# Tuning a minibinder against a staphylococcal DUF2316 protein

The starting design is a 70-residue helical minibinder that lays its first and third helices against a DUF2316 family protein from Staphylococcus. All structures here are computer models, and every effect on binding is predicted from those models rather than measured.

Target sequence: MLLTELQLQTTRHELHAHFEDATLSLEALATQLETSPKEARDILNMNMSHMNETLFYKRLQSLIELLNNNITQNGGTPKPYTYIHQIKMT

Starting binder: NPMTDKEYIARNNRIMDEILAKIEAGTEEALEEALEEVEEAVENFEEDELELFGDFFAGVKKVIEEKLAQ

Binder helix 1 runs along the target helix that carries H13, H16, F19 and E20. At one end, binder D5 forms a salt bridge with target R41, and binder K6 hydrogen-bonds to the target backbone at F19, A22 and L24, where the helix gives way to a loop. Further along, binder I9, A10 and N13 cover the target from H13 to E20, while binder M16, D17 and L20 gather around target H13.

On helix 3, binder E51 and L52 meet target R41, and binder F53 rests against target H16. Binder F56 sits among target Q9, R12, H13 and H16, and binder V60 and V63 extend the interface toward target E5 and L6.

## The helix bodies and the edge of the interface

Step 1 tries I23L+F53A, and the result is expected to be a far weaker binder than the start. Binder I23 only grazes target L6, whereas F53 lies against target H16. With both replaced, the binder cannot be placed reliably on the target. Trimming a phenyl ring down to alanine may leave a cavity, but the two mutations cannot be judged separately. The start remains the current lead.

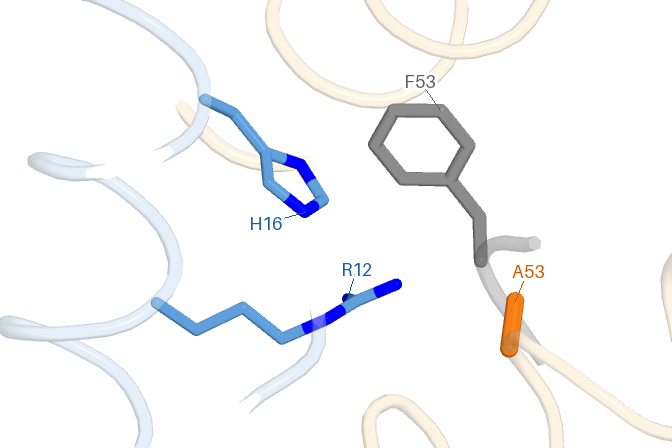
F53A near target R12 and H16, with the old side chain in gray, the new one in orange and target residues in blue. Each close-up shows one of several predicted models, with close polar atoms joined by dashes; the text counts only contacts that most of the models share.

Step 2, E18P, is predicted to bind far worse and is dropped. Binder E18 makes no lasting contact with the target, yet the variant has no dependable bound arrangement. The likely cause is the backbone: proline lacks the amide hydrogen needed for helical hydrogen bonding, and a kink in helix 1 could displace many interface residues at once.

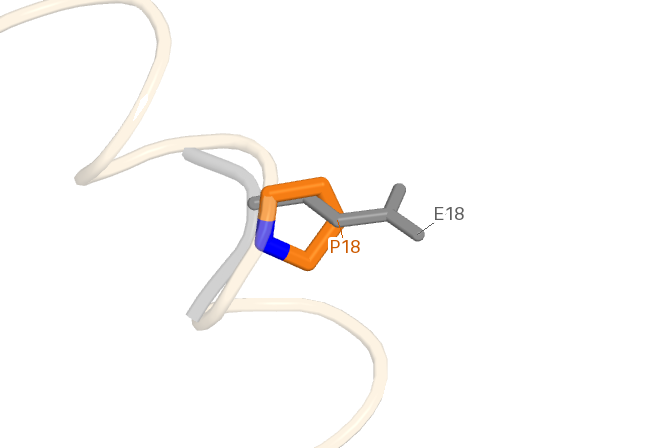
E18P on the binder, with no target residue close enough to draw.

With I19V+F57Y in step 3, the design is expected to be a far stronger binder. Neither position 19 in helix 1 nor position 57 in helix 3 engages the target consistently, before or after, so the contacts do not explain the gain. A smaller aliphatic side chain and an added hydroxyl might alter how the binder's own helices settle together. Both mutations are carried forward in the current lead.

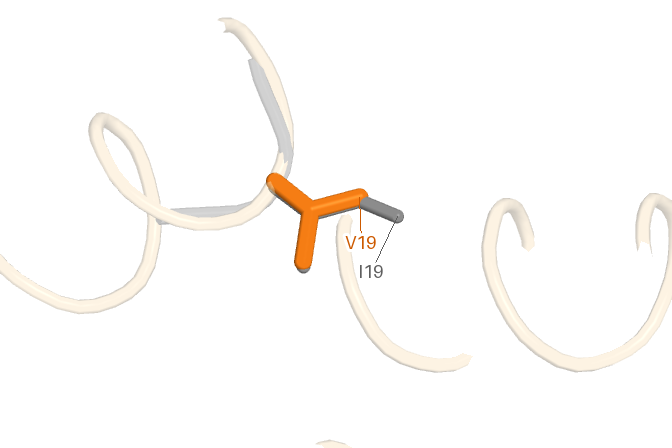
I19V on the binder, where no target residue is near enough to appear.

## Around target R41, E20 and the neighboring helix face

Step 4 makes L52M, which is predicted to bind worse than the current lead. Binder L52 leans on target R41, whereas methionine gives up that contact and only brushes target N45. The branched leucine may fit the arginine's hydrocarbon stem better than a slender, flexible chain does. Leucine stays.

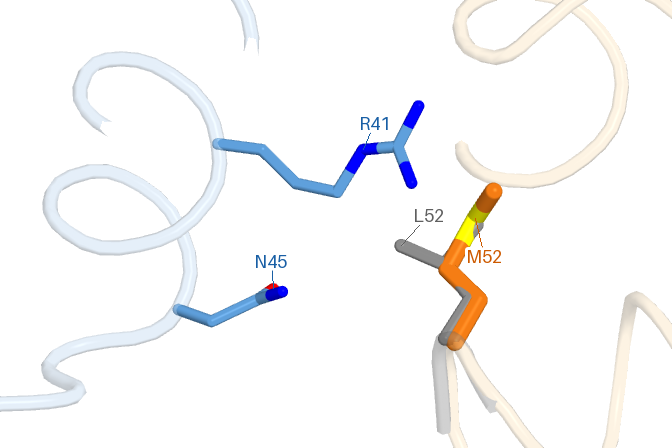
L52M beside target R41 and N45.

In step 5, A10Y is expected to give a much weaker binder. Alanine and tyrosine at this helix 1 position both touch target E20, and binder K6 even picks up a contact with E20, so no lost interaction accounts for the result. One plausible reading is that the helices approach too closely here to house a large ring comfortably. The current lead keeps A10.

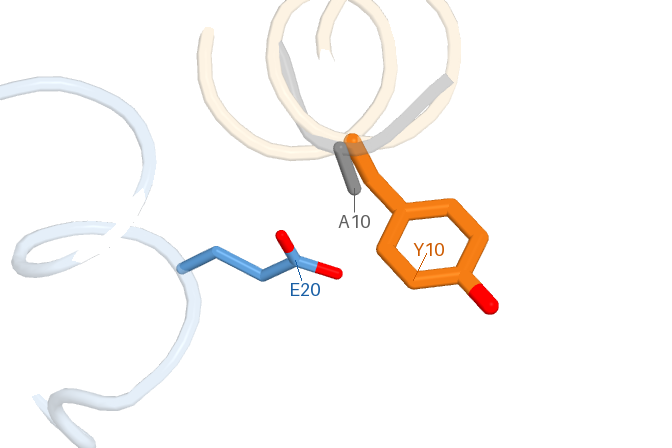
A10Y opposite target E20.

Step 6 introduces G59E, and predicted binding is far worse. Binder G59, on helix 3, lies just within reach of target E5 and Q9, and with glutamate there the complex no longer takes a well-defined shape. Added bulk could crowd this spot, and the new negative charge could repel target E5. Glycine is retained.

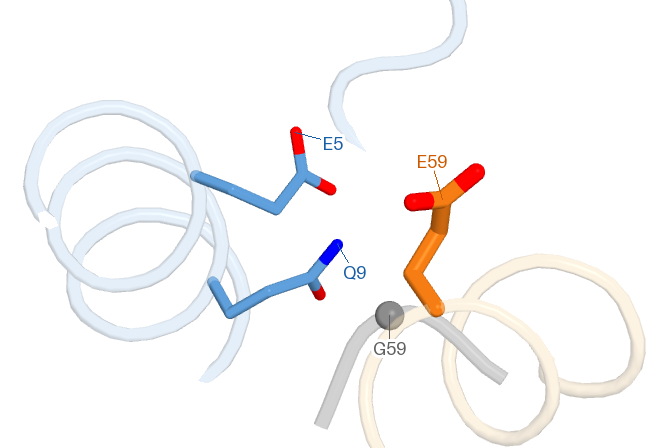
G59E with target E5 and Q9.

Step 7 is F53L, and this variant is predicted to bind better. In the current lead, binder F53 makes only glancing contact with target H16, and leucine does the same. Elsewhere, binder K6 gains contact with target E20, although that also happens with A10Y and is hardly a sufficient explanation. Leucine may fit more easily than the rigid ring while keeping hydrophobic bulk that alanine lacks. F53L joins the current lead.

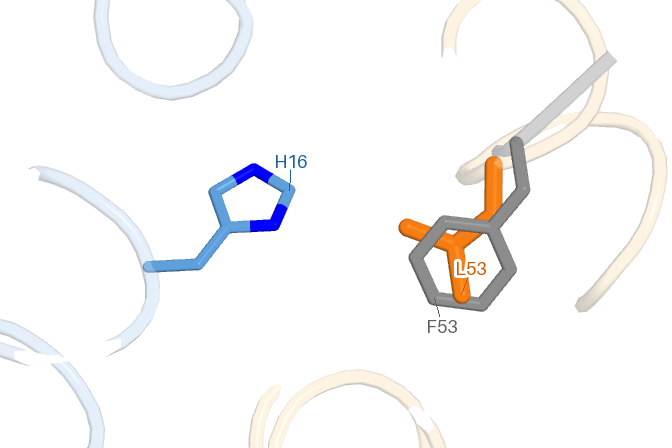
F53L next to target H16.

## The target loop and the surface around H13

Step 8 pairs K6L+L52F and is expected to produce a weaker binder. Binder F52 preserves what leucine does in the current lead, touching target R41 and hydrogen-bonding to target N45 through its own backbone. Binder L6 lies against target F19, E20 and T23, but loses lysine's hydrogen bonds to the backbone of F19, A22 and L24.

A lysine amino group suits the exposed carbonyls at the end of a helix, which leucine cannot satisfy. That makes K6L the likelier cause, though it is not tested alone. Neither mutation is kept.

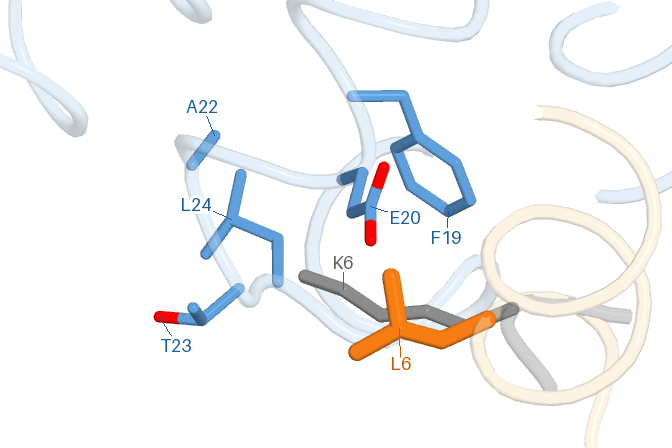
K6L among target F19, E20, A22, T23 and L24.

For step 9, N12S+L20F, the prediction is better binding. Binder position 12 stays clear of the target as either residue. Binder L20 reaches only target H13, whereas phenylalanine spreads across Q9, T10 and H13, and binder N13 meanwhile loses its contact with H13. The broader ring plausibly covers more of the target helix, although a contribution from serine cannot be excluded. The pair becomes part of the current lead.

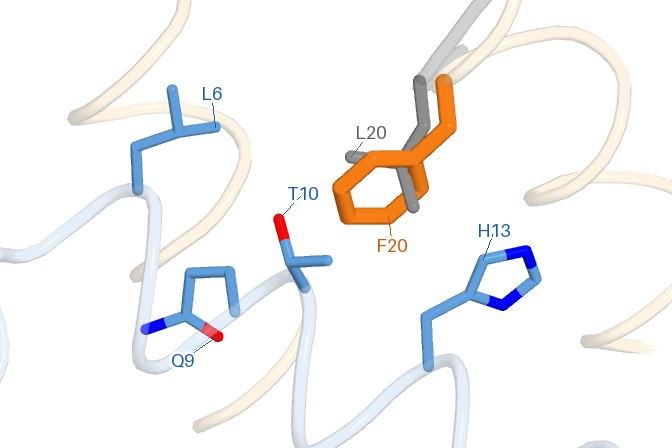
L20F with target L6, Q9, T10 and H13.

Step 10 combines N13Y+G59T, which is predicted to bind far worse. In the current lead, binder N13 nestles against target H16 and hydrogen-bonds both to its backbone and to target E20. The variant has no trustworthy placement, so its new contacts are unknown. Tyrosine may be too large for asparagine's polar niche, while threonine adds a branched side chain near target E5 and Q9. Either could be responsible, and both are discarded.

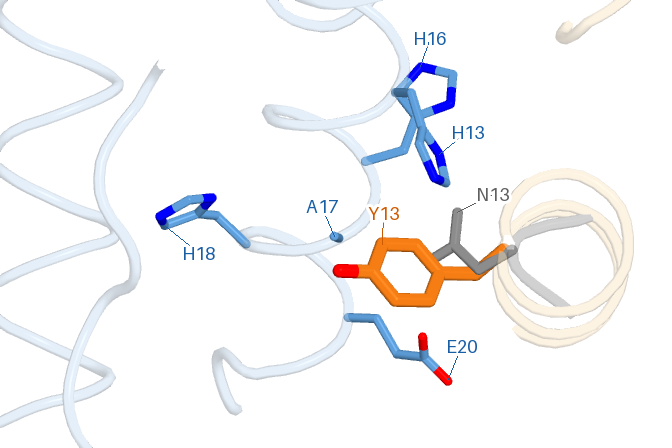
N13Y, with the variant laid onto the earlier design's pose, beside target H13, H16, A17, H18 and E20.

## Charged flanks and the central histidines

Step 11, D5E+R14K, is expected to leave binding about the same. Binder E5 still touches target L26, but it loses aspartate's salt bridge to target R41 and sits near the like-charged target E27. Binder K14 maintains the salt bridge that R14 makes with target E20, and binder N13 gains some packing against E20. These charge pairings may be too exposed to water to matter much, or the changes may offset each other. The current lead is unchanged.

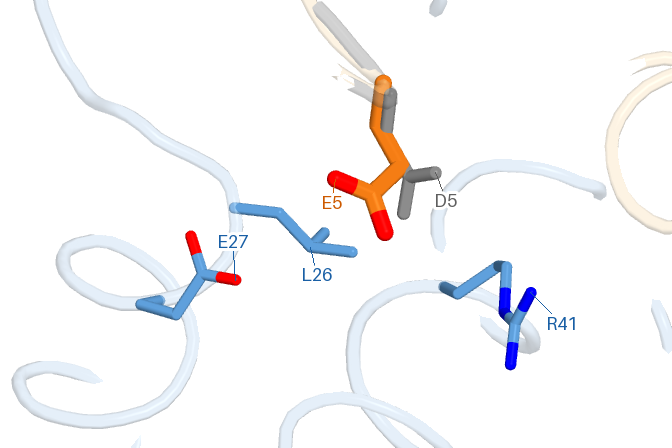
D5E near target L26, E27 and R41.

In step 12, A10Y+M16Y is expected to make a far weaker binder. Binder A10 and M16 sit against target E20 and H13 respectively, and with tyrosine at both positions no convincing complex emerges. A10Y already carries a large predicted penalty by itself in step 5, so this result says little about M16Y. Neither is adopted.

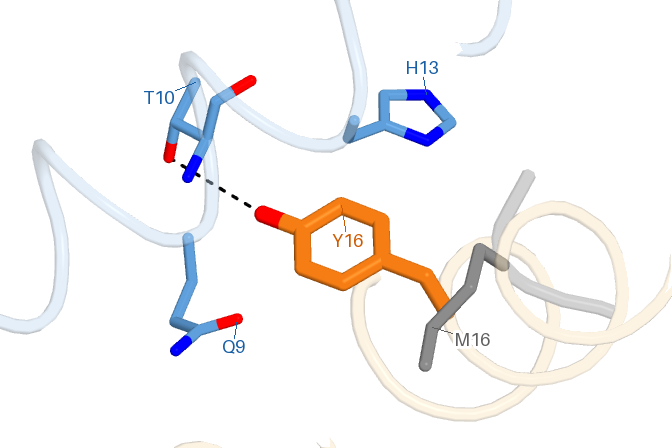
M16Y facing target Q9, T10 and H13.

Step 13 brings M16E+F56H, and the design is predicted to bind worse. Binder E16 keeps methionine's contact with target H13 and adds a hydrogen bond to it. Binder H56, however, touches only target R12, where phenylalanine spans Q9, R12, H13 and H16. The smaller, more polar ring probably sacrifices more than the new hydrogen bond returns, though partly burying a glutamate could carry its own cost. M16 and F56 remain.

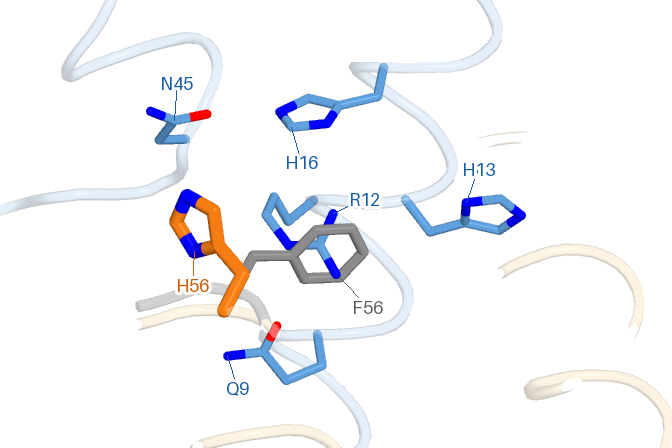
F56H surrounded by target Q9, R12, H13, H16 and N45.

Step 14 tests N13L+M16Y, with much worse predicted binding. Binder L13 lies against target H16, A17 and E20, but its side chain cannot make asparagine's hydrogen bonds. Binder Y16 reaches target Q9 as well as H13.

The changes spread well beyond these sites. Target E20 loses its contacts with binder A10 and R14, and target R41 switches its salt bridge from binder D5 to E51. Binder D5 and D55 also end up near the like-charged target E27 and D42, respectively. This suggests that the whole binder shifts, although neither mutation can be singled out. The current lead stands.

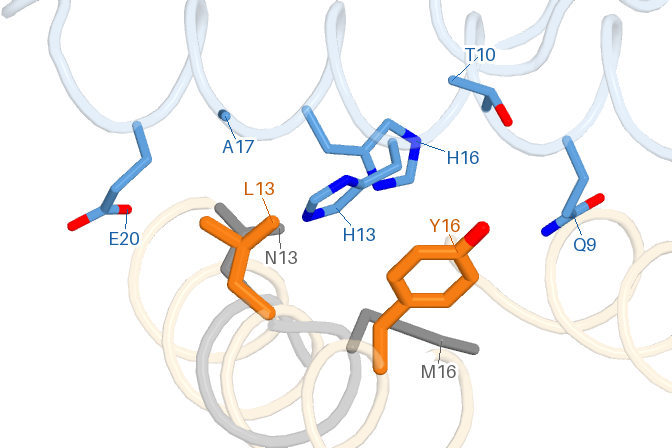
N13L+M16Y with target Q9, T10, H13, H16, A17 and E20.

Step 15, R14I, is predicted to bind about as well as the current lead. Isoleucine gives up the salt bridge to target E20 and finds no regular partner, while binder N13 gains packing against E20. That bridge therefore looks dispensable, perhaps because N13 still hydrogen-bonds to the same glutamate. The mutation is not carried forward.

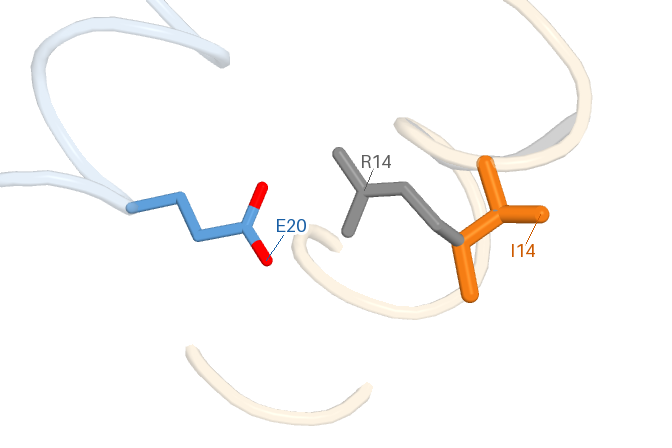
R14I alongside target E20.

Step 16 reverses a charge with E66R, and expected binding is essentially unchanged. Binder E66, near the end of helix 3, has no persistent target contact, and arginine only skims target E5. The opposite charges probably meet too loosely at this edge to help, and E66 stays.

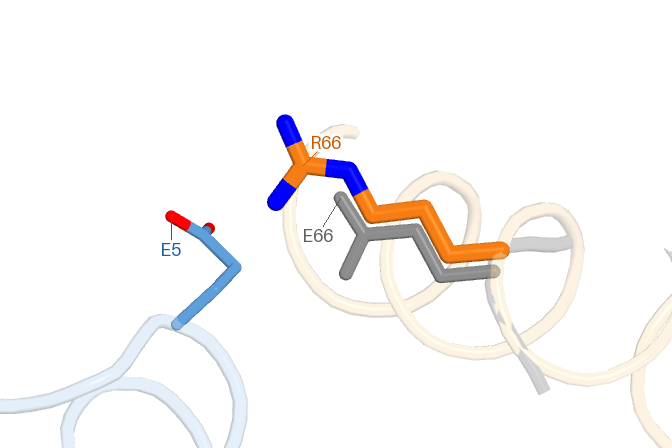
E66R near target E5.

## The whole interface

The best design overall is the one from step 9, carrying N12S+I19V+L20F+F53L+F57Y. It is expected to be a far stronger binder than the start, and its interface is modelled with confidence.

Final binder: NPMTDKEYIARSNRIMDEVFAKIEAGTEEALEEALEEVEEAVENFEEDELELLGDFYAGVKKVIEEKLAQ

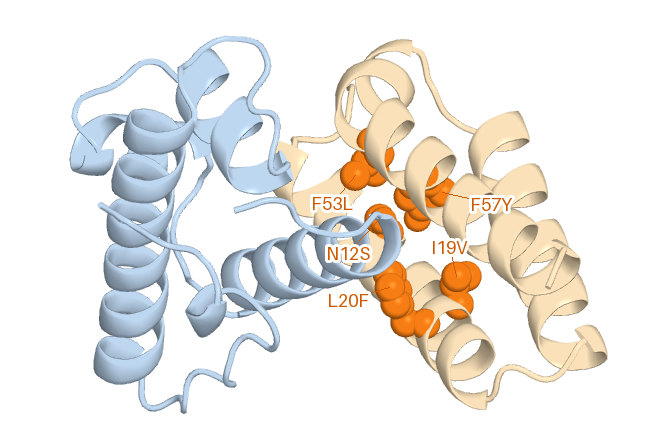
The final complex, with the target in pale blue, the binder in pale orange and side chains that differ from the start as orange spheres.

The predictions favor a binder that covers the target helix from Q9 to H16 with broad hydrophobic side chains: phenylalanines at binder positions 20 and 56, supported by I9, M16 and V60. They also favor well-placed polar groups, with binder K6 addressing the backbone at the target's helix end and loop, and binder N13 linking target H16 and E20. The evidence for positions 6, 13, 16, 20 and 56 comes from paired mutations, so their individual roles are inferred.

Single mutations support alanine over tyrosine at binder position 10, leucine over methionine at 52 and leucine over phenylalanine at 53. Binder V19 and Y57 are worth keeping together despite lying outside the direct contacts, while the peripheral charges at 5, 14 and 66 appear to offer little leverage. The predictions argue against proline within helix 1, bulk at position 10, glutamate and possibly other larger residues at 59, and trading the hydrogen bonds of binder K6 or N13 for hydrophobic contact alone.